# Editing a nanobody against a DivIVA domain-containing protein

The target is a DivIVA domain-containing protein from Actinomycetes.

Target sequence: MSQYFQVGKVDLWNPSNRVAELFVRTSEAVAPLVGVPTGIGPMRADDYEIDLDVFVGFVDALVSQYRRSSHPILRSLLEGFLATALVLVDRADRDLPALRADAPLDPRDVSVGADGISPLGDAERLKQLAVAQARAMPR

Starting nanobody, numbered sequentially along the chain: QVQLQESGGGLVQPGGSLRLSCAASGFTSSIIVMRWYRQAPGEEREFVAFIKMLLGTTNYADSVKGRFTISRDNGKNTLYLQMNSLKPEDTAVYFCVAYLRNRGESWGQGTQVTVSS

Backbone model:
């Protein structure tokens, strides 16, 4: 059995019930990192209605946190969720300021770029993961 | 505002190739989708292809799938349309269009493509 993530009448993603529940629970688990609501509404009739502006703000804040992080475990724990959320944002025809190539980095988070040093979260890596995941995300 | 300038049109024989360019200037960071449309004489404008800026997602009209490729320059605000295996039916004025978040669409002036023996 499957569920839908929707913005109004537009279906963004049709996962299995288990995958849908995991995604929702994960969003709730990571939301405290950024202190904003997720924008994912309660399930009604096998559907999750997304408040698009709130969801985009939530995902953008998490992308900013990811890009500021030099902690490899934090980045690893966020990547699967963020890659999936990026597919939803893309399908809803929205952009994320924190992922733009010219988005400014906080000077306190600037990577030194040396071999063996843990760099900050990489926007291009997130985009590549999202492209790969989209192939497994039916609408 | 965003300004769009197409180039690369011309006369080509059937089976030939052309590459159209669309240079974007102005508030280009507001562009979320770029599209190519075409219009043959006496006909309505027809969707050709789009590319979304966030992830580079593309889509094509059935009439051009497998023959045309939309792409963009990573470090420049330039959109491309590679047109291969051209047919007389591809003859049209080709328009570049930018869809702007909360600001509508911006259209280029168009470039003529003519496929003839």
């Amino acid at each position: 059995m499957s569920q839908y993530f929707q913005v109004g009448k537009v279906d963004l993603w049709n996962p299995s019930n288990r995958v849908a529940e995991l995604f929702v629970r994960t969003s709730e688990a990571v939301a405290p990192l950024v202190g904003v609501p997720t924008g994912i509404g309660p399930m009604r009739a096998d559907d999750y209605e997304i408040d698009l502006d709130v969801f985009v703000g939530f995902v953008d804040a998490l992308v900013s946190q990811y890009r500021r992080s030099s902690h490899p475990i934090l980045r690893s724990l966020l990547e699967g969720f963020l890659a999936t959320a990026l597919v939803l944002v893309d399908r809803a025809d929205r952009d994320l300021p924190a992922l733009r190539a010219d988005a400014p980095l906080d000077p306190r988070d600037v990577s030194v770029g040396a071999d063996g040093i843990s760099p900050l979260g990489d926007a291009e890596r997130l985009k590549q993961l999202a492209v790969a995941q989209a192939r497994a995300m039916p609408r | 505002q965003v300004q769009l300038q197409e180039s690369g049109g011309g006369l080509v024989q059937p089976g030939g190739s052309l590459r159209l360019s669309c240079a974007a200037s102005g508030f280009t960071s507001s562009i979320i989708v770029m599209r190519w449309y075409r219009q043959a004489p006496g006909e309505e404008r027809e969707f050709v292809a789009f590319i979304k800026m966030l992830l580079g997602t593309t889509n094509y009209a059935d009439s051009v799938k497998g023959r045309f490729t939309i792409s963009r320059d990573n470090g420049k605000n330039t959109l491309y349309l590679q047109m291969n295996s051209l047919k007389p039916e591809d003859t049209a004025v080709y328009f570049c269009v930018a869809y702007l978040r909360n600001r509508g669409e911006s259209w280029g002036q168009g470039t003529q493509v003519t496929v003839s023996s």

All structures and changes in binding described here are computed predictions, not measurements.

## L54→Q

Q: What happens when glutamine replaces the binder's L54, in CDR2?

A: Computed binding goes up, and this mutant becomes the baseline. Leucine lies against target V89, D90, L96 and L99. Glutamine keeps target L99, reaches D95 and hydrogen-bonds to the L96 backbone, which suggests that this loop suits a polar partner. Binder R101 also leaves the like-charged target R94 and forms a salt bridge with D95, while binder I32 and K52 gain contact with target D95 and D90, respectively.

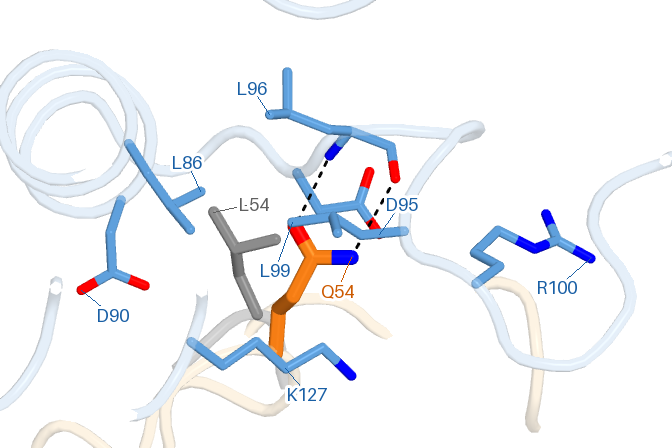
L54→Q near target D90, D95, L96 and L99, with the old side chain gray, the new one orange and target residues blue. In every panel, a dashed line is a polar contact in that particular model; the discussion ignores those that don't recur across predictions.

## G104→T

Q: How does threonine fare in place of the binder's G104, in CDR3?

A: The mutant ranks higher, and the edit is kept. Neither residue touches the target consistently. Binder I32 gains contact with target R94, but the contacts offer no direct explanation.

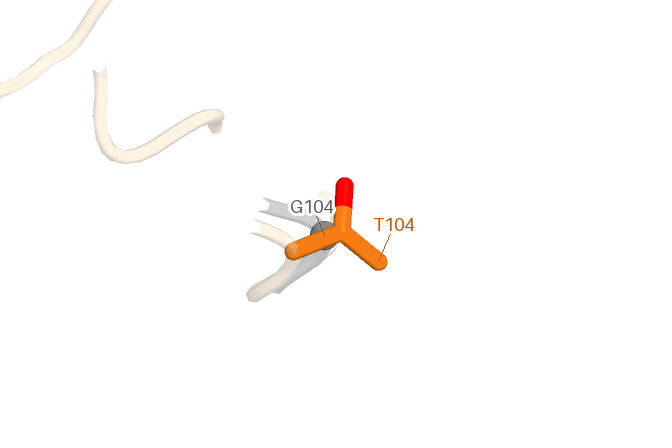
G104→T, with no target residue close enough to draw.

## I32→V/Y99→L

Q: What follows from shrinking both binder I32 in CDR1 and Y99 in CDR3?

A: The predicted effect is positive, and both edits join the baseline. Valine retains isoleucine's contacts with target R94 and D95. Leucine rests against target D93, which tyrosine only grazes. A closer fit there may help, but neither edit can be credited alone.

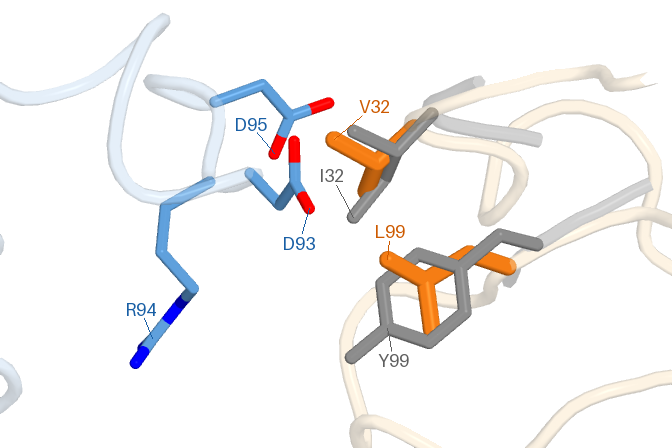
I32→V/Y99→L beside target D93, R94 and D95.

## V33→A

Q: What does trimming the binder's V33, in CDR1, to alanine do?

A: Computed binding drops sharply, so valine stays. Valine sits against target D93, whereas alanine makes no lasting contact, probably because it is too short.

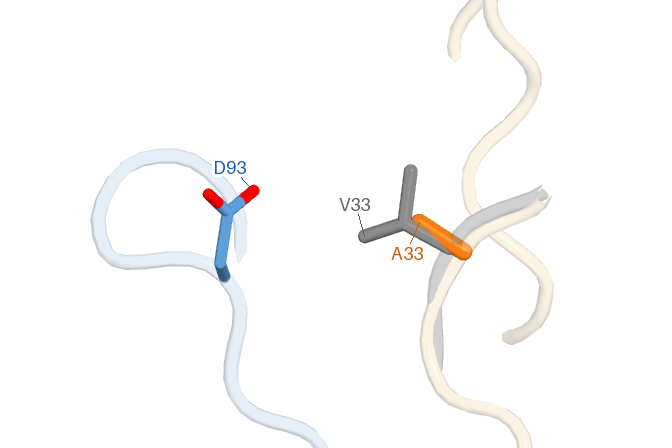
V33→A beside target D93.

## V33→I/L55→Y

Q: How do larger side chains at binder V33 and at L55, in CDR2, compare with the baseline?

A: They rank far lower and are dropped. Isoleucine still touches target D93. Leucine 55 lies against target helix residues L86, D90, K127 and A130, of which tyrosine keeps only D90 and K127. Binder T57 loses its hydrogen bond to target D90, and binder L99 loses target D93. A new salt bridge from binder K52 to target D90 and contact between binder R101 and target P97 apparently do not compensate. The ring may fit poorly, though the edits are not separated.

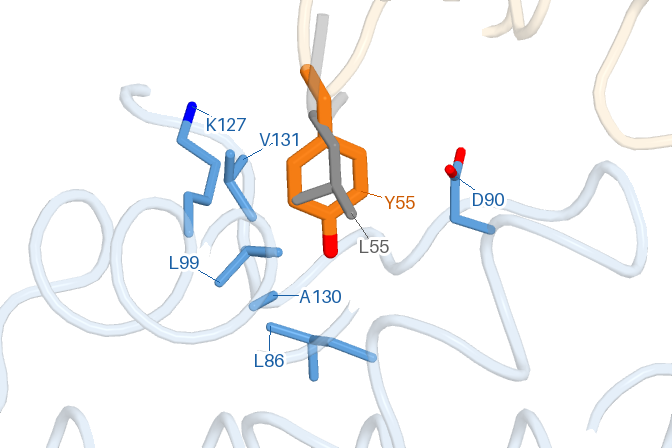
L55→Y among target L86, D90, K127 and A130.

## V32→I/L99→R

Q: What if binder position 32 returns to isoleucine while 99 becomes arginine?

A: The predicted effect is strongly negative, and the baseline stands. Isoleucine keeps target D95 but loses R94. Arginine only brushes target D93, despite their opposite charges. Lost packing at either position could be responsible.

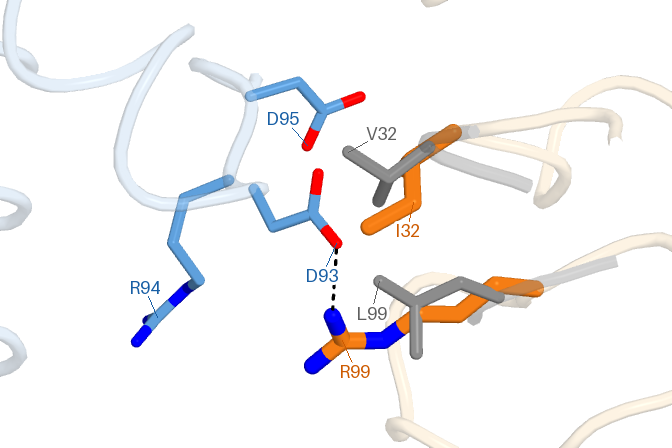
V32→I/L99→R beside target D93, R94 and D95.

## L55→M

Q: How does flexible methionine do in place of binder L55?

A: It ranks lower, so leucine remains. Methionine holds target D90 and K127 but gives up the nonpolar L86 and A130. Hydrophobic character alone seems insufficient here.

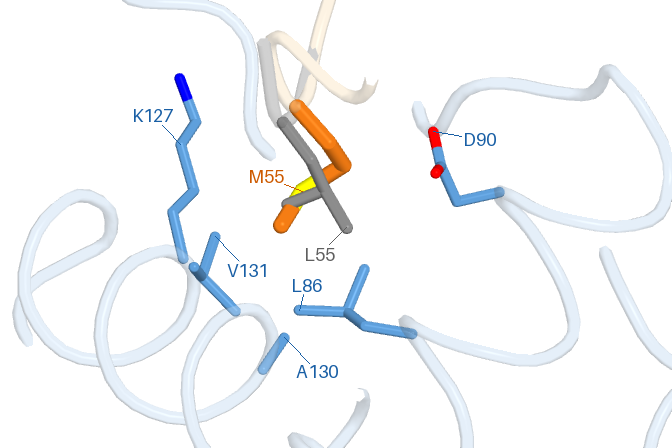
L55→M among target L86, D90, K127 and A130.

## L55→I

Q: What about leucine's isomer, isoleucine, at binder position 55?

A: Computed binding goes down, and the edit is discarded. Contact with target L86, D90 and K127 survives, but A130 is lost. Elsewhere, binder K52 gains a salt bridge to target D90, and binder V32 trades target D95 for D93. Branching nearer the backbone may match the helical surface less well.

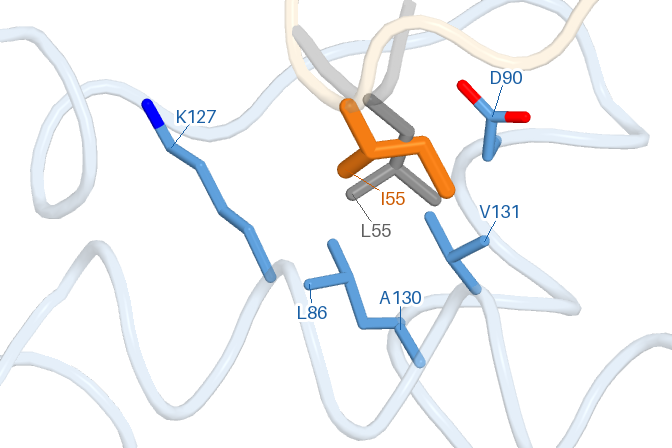
L55→I among target L86, D90, K127 and A130.

## V33→N

Q: What is the effect of polar asparagine at binder position 33?

A: The predicted effect is negative, leaving valine in place. A hydrogen bond to target D93 replaces valine's packing, and binder V32 loses target D95. The new bond may not repay the lost packing and the cost of stripping water from polar groups.

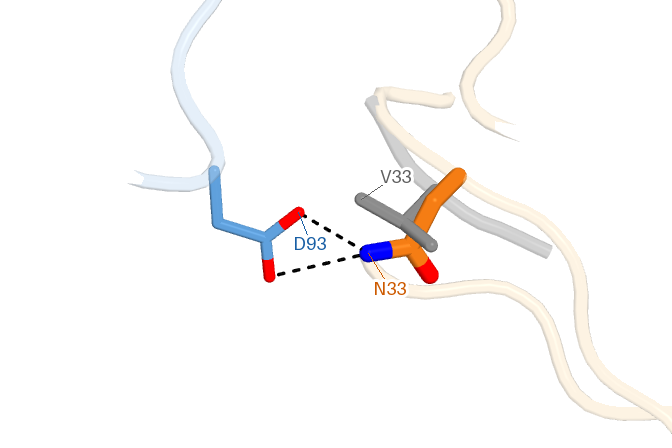
V33→N beside target D93.

## L99→I

Q: Where does a mutant with isoleucine at binder position 99 rank?

A: Below the baseline, which is retained. Leucine leans on target D93, while isoleucine finds no stable contact, perhaps because less of its bulk lies at the tip.

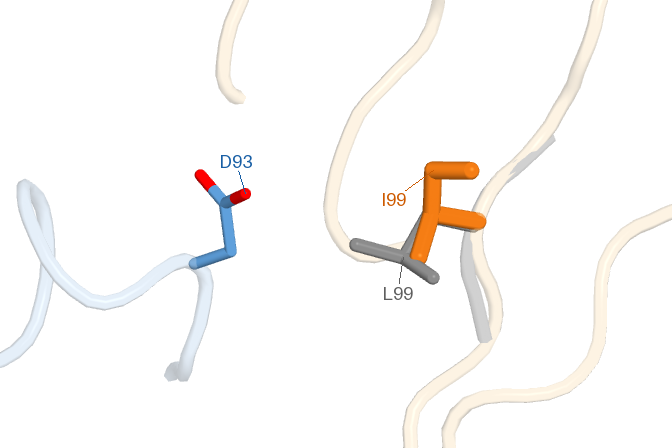
L99→I near target D93.

## L99→V

Q: How does valine fare at the same binder position?

A: Computed binding falls, and leucine stays. The shorter side chain also loses target D93, consistent with a need for leucine's reach and shape.

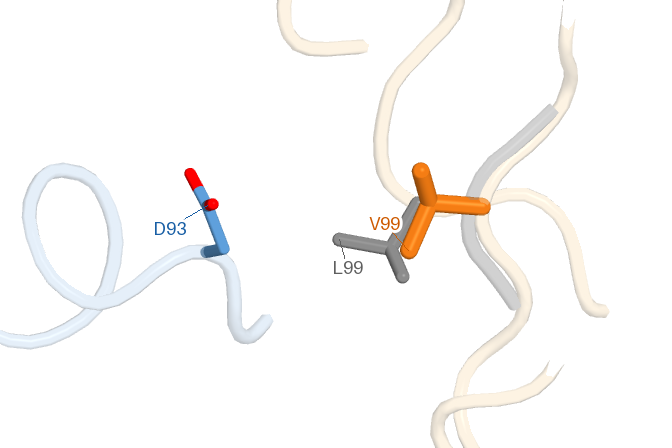
L99→V near target D93.

## L55→F

Q: What does phenylalanine do in place of binder L55?

A: This mutant ranks far lower and is set aside. The ring keeps target L86, D90 and K127 and adds target L99, but loses A130. Tyrosine, methionine and isoleucine miss A130 too, suggesting that leucine's particular fit matters more than bulk.

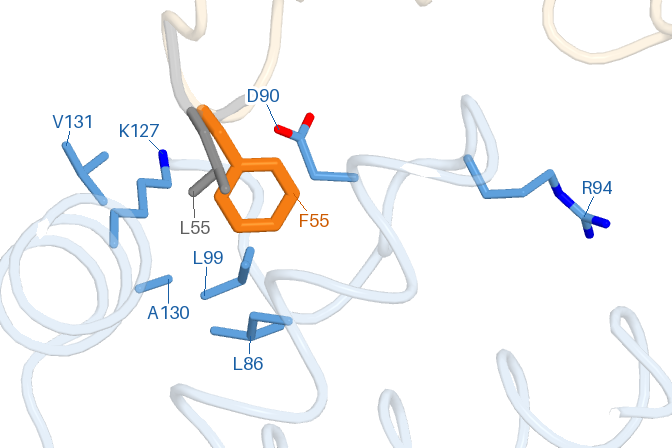
L55→F among target L86, D90, L99, K127 and A130.

## Q54→P

Q: What happens when the binder's Q54 becomes proline?

A: Computed binding falls steeply, so glutamine is kept. Glutamine lies along target D95, L96 and L99 and bonds to the L96 backbone. The mutant cannot be placed reliably on the target, so its contacts are unknown. Proline cannot donate that hydrogen bond and may also distort CDR2.

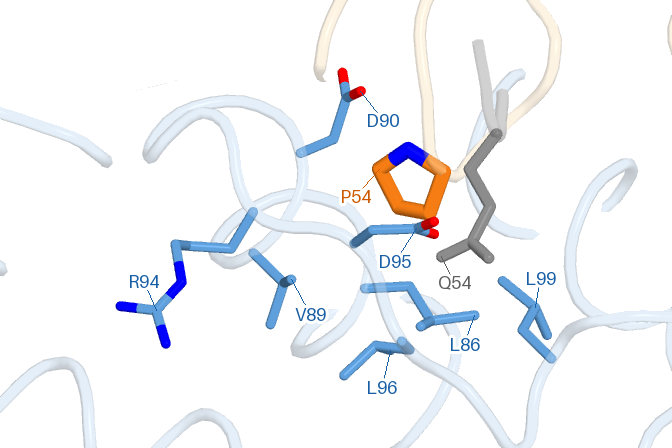
Q54→P near target D95, L96 and L99.

## T57→L

Q: How does leucine compare with the binder's T57, in CDR2?

A: Computed binding is about unchanged, and the baseline keeps threonine. The hydrogen bond to target D90 gives way to nonpolar contact with target V131, while binder K52 gains a salt bridge to D90. These changes may roughly cancel.

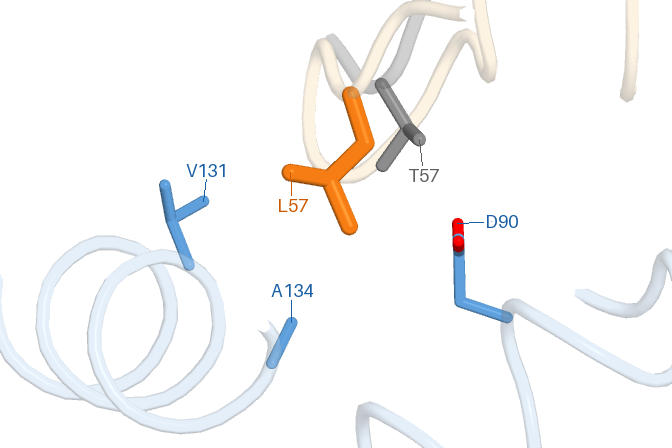
T57→L near target D90, V131 and A134.

## R35→E/L55→T

Q: What comes of reversing the charge of binder R35, in CDR1, while L55 becomes threonine?

A: The predicted effect is large and negative, and neither edit is kept. In the baseline, R35 forms a salt bridge with target D93, and L55 fits against the target helices. The mutant's position on the target is uncertain. Glutamate could repel D93 and threonine could be too small and polar, but their shares cannot be separated.

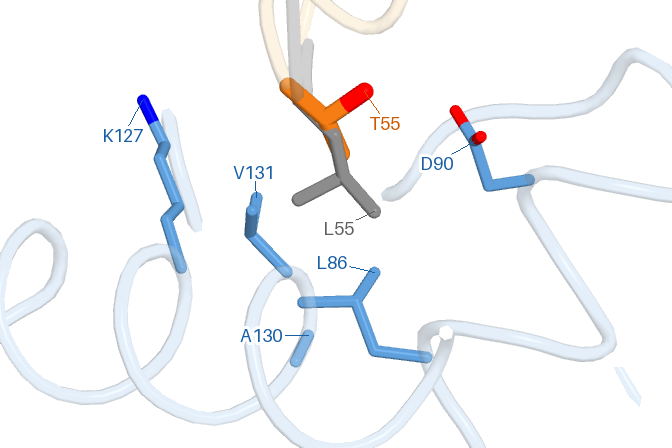
L55→T, with the mutant laid onto the baseline's pose, near target L86, D90, K127 and A130.

## L99→N

Q: What if binder L99 becomes asparagine, similar in shape but polar?

A: It ranks lower, and the baseline holds. Contact with target D93 disappears, with no steady hydrogen bond in its place. Leucine's nonpolar character therefore seems to matter alongside its shape.

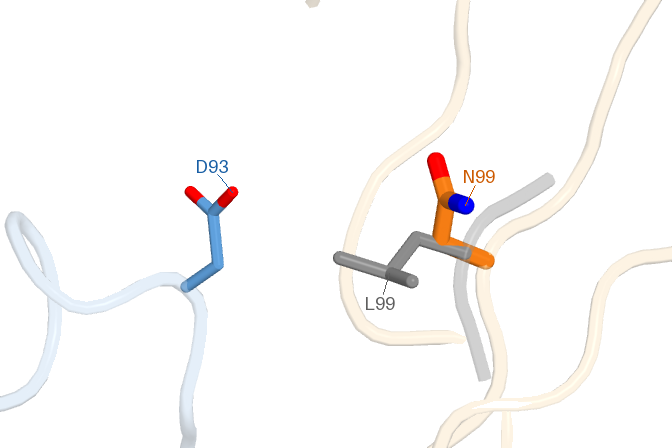
L99→N near target D93.

## The resulting design

The best design carries I32→V/L54→Q/Y99→L/G104→T. It ranks far higher than the start, and its interface is predicted with confidence.

Final sequence: QVQLQESGGGLVQPGGSLRLSCAASGFTSSIVVMRWYRQAPGEEREFVAFIKMQLGTTNYADSVKGRFTISRDNGKNTLYLQMNSLKPEDTAVYFCVALLRNRTESWGQGTQVTVSS

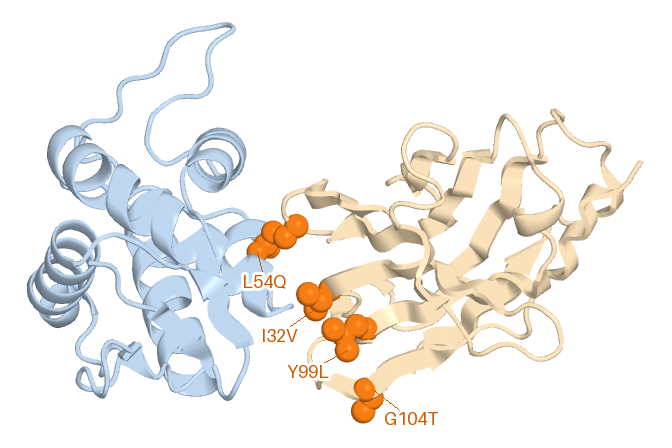
The final complex, with the target pale blue, the binder pale orange and side chains that differ from the start as orange spheres.

## What this target wants from a binder

The predictions favor positive charge and compact nonpolar side chains around the target's acidic loop. Binder R35 and K52 form salt bridges with target D93, and binder R101 with target D95. Valine at binder position 33 and leucine at 99 rest against D93, while valine at 32 covers target R94 and D95.

In CDR2, they favor glutamine at 54, bonding to the backbone of target L96, and leucine at 55, spanning target L86, D90, K127 and A130. Binder position 57 accepts threonine or leucine. Threonine is preferred to glycine at 104, for reasons the contacts leave unclear.

The predictions argue against aromatic or differently shaped side chains at binder position 55, proline at 54, alanine at 33, and isoleucine or valine at 99. Asparagine is disfavored at both 33 and 99, even though they face a charged residue. An acidic residue at 35 is probably also best avoided, although it appears only in a paired edit.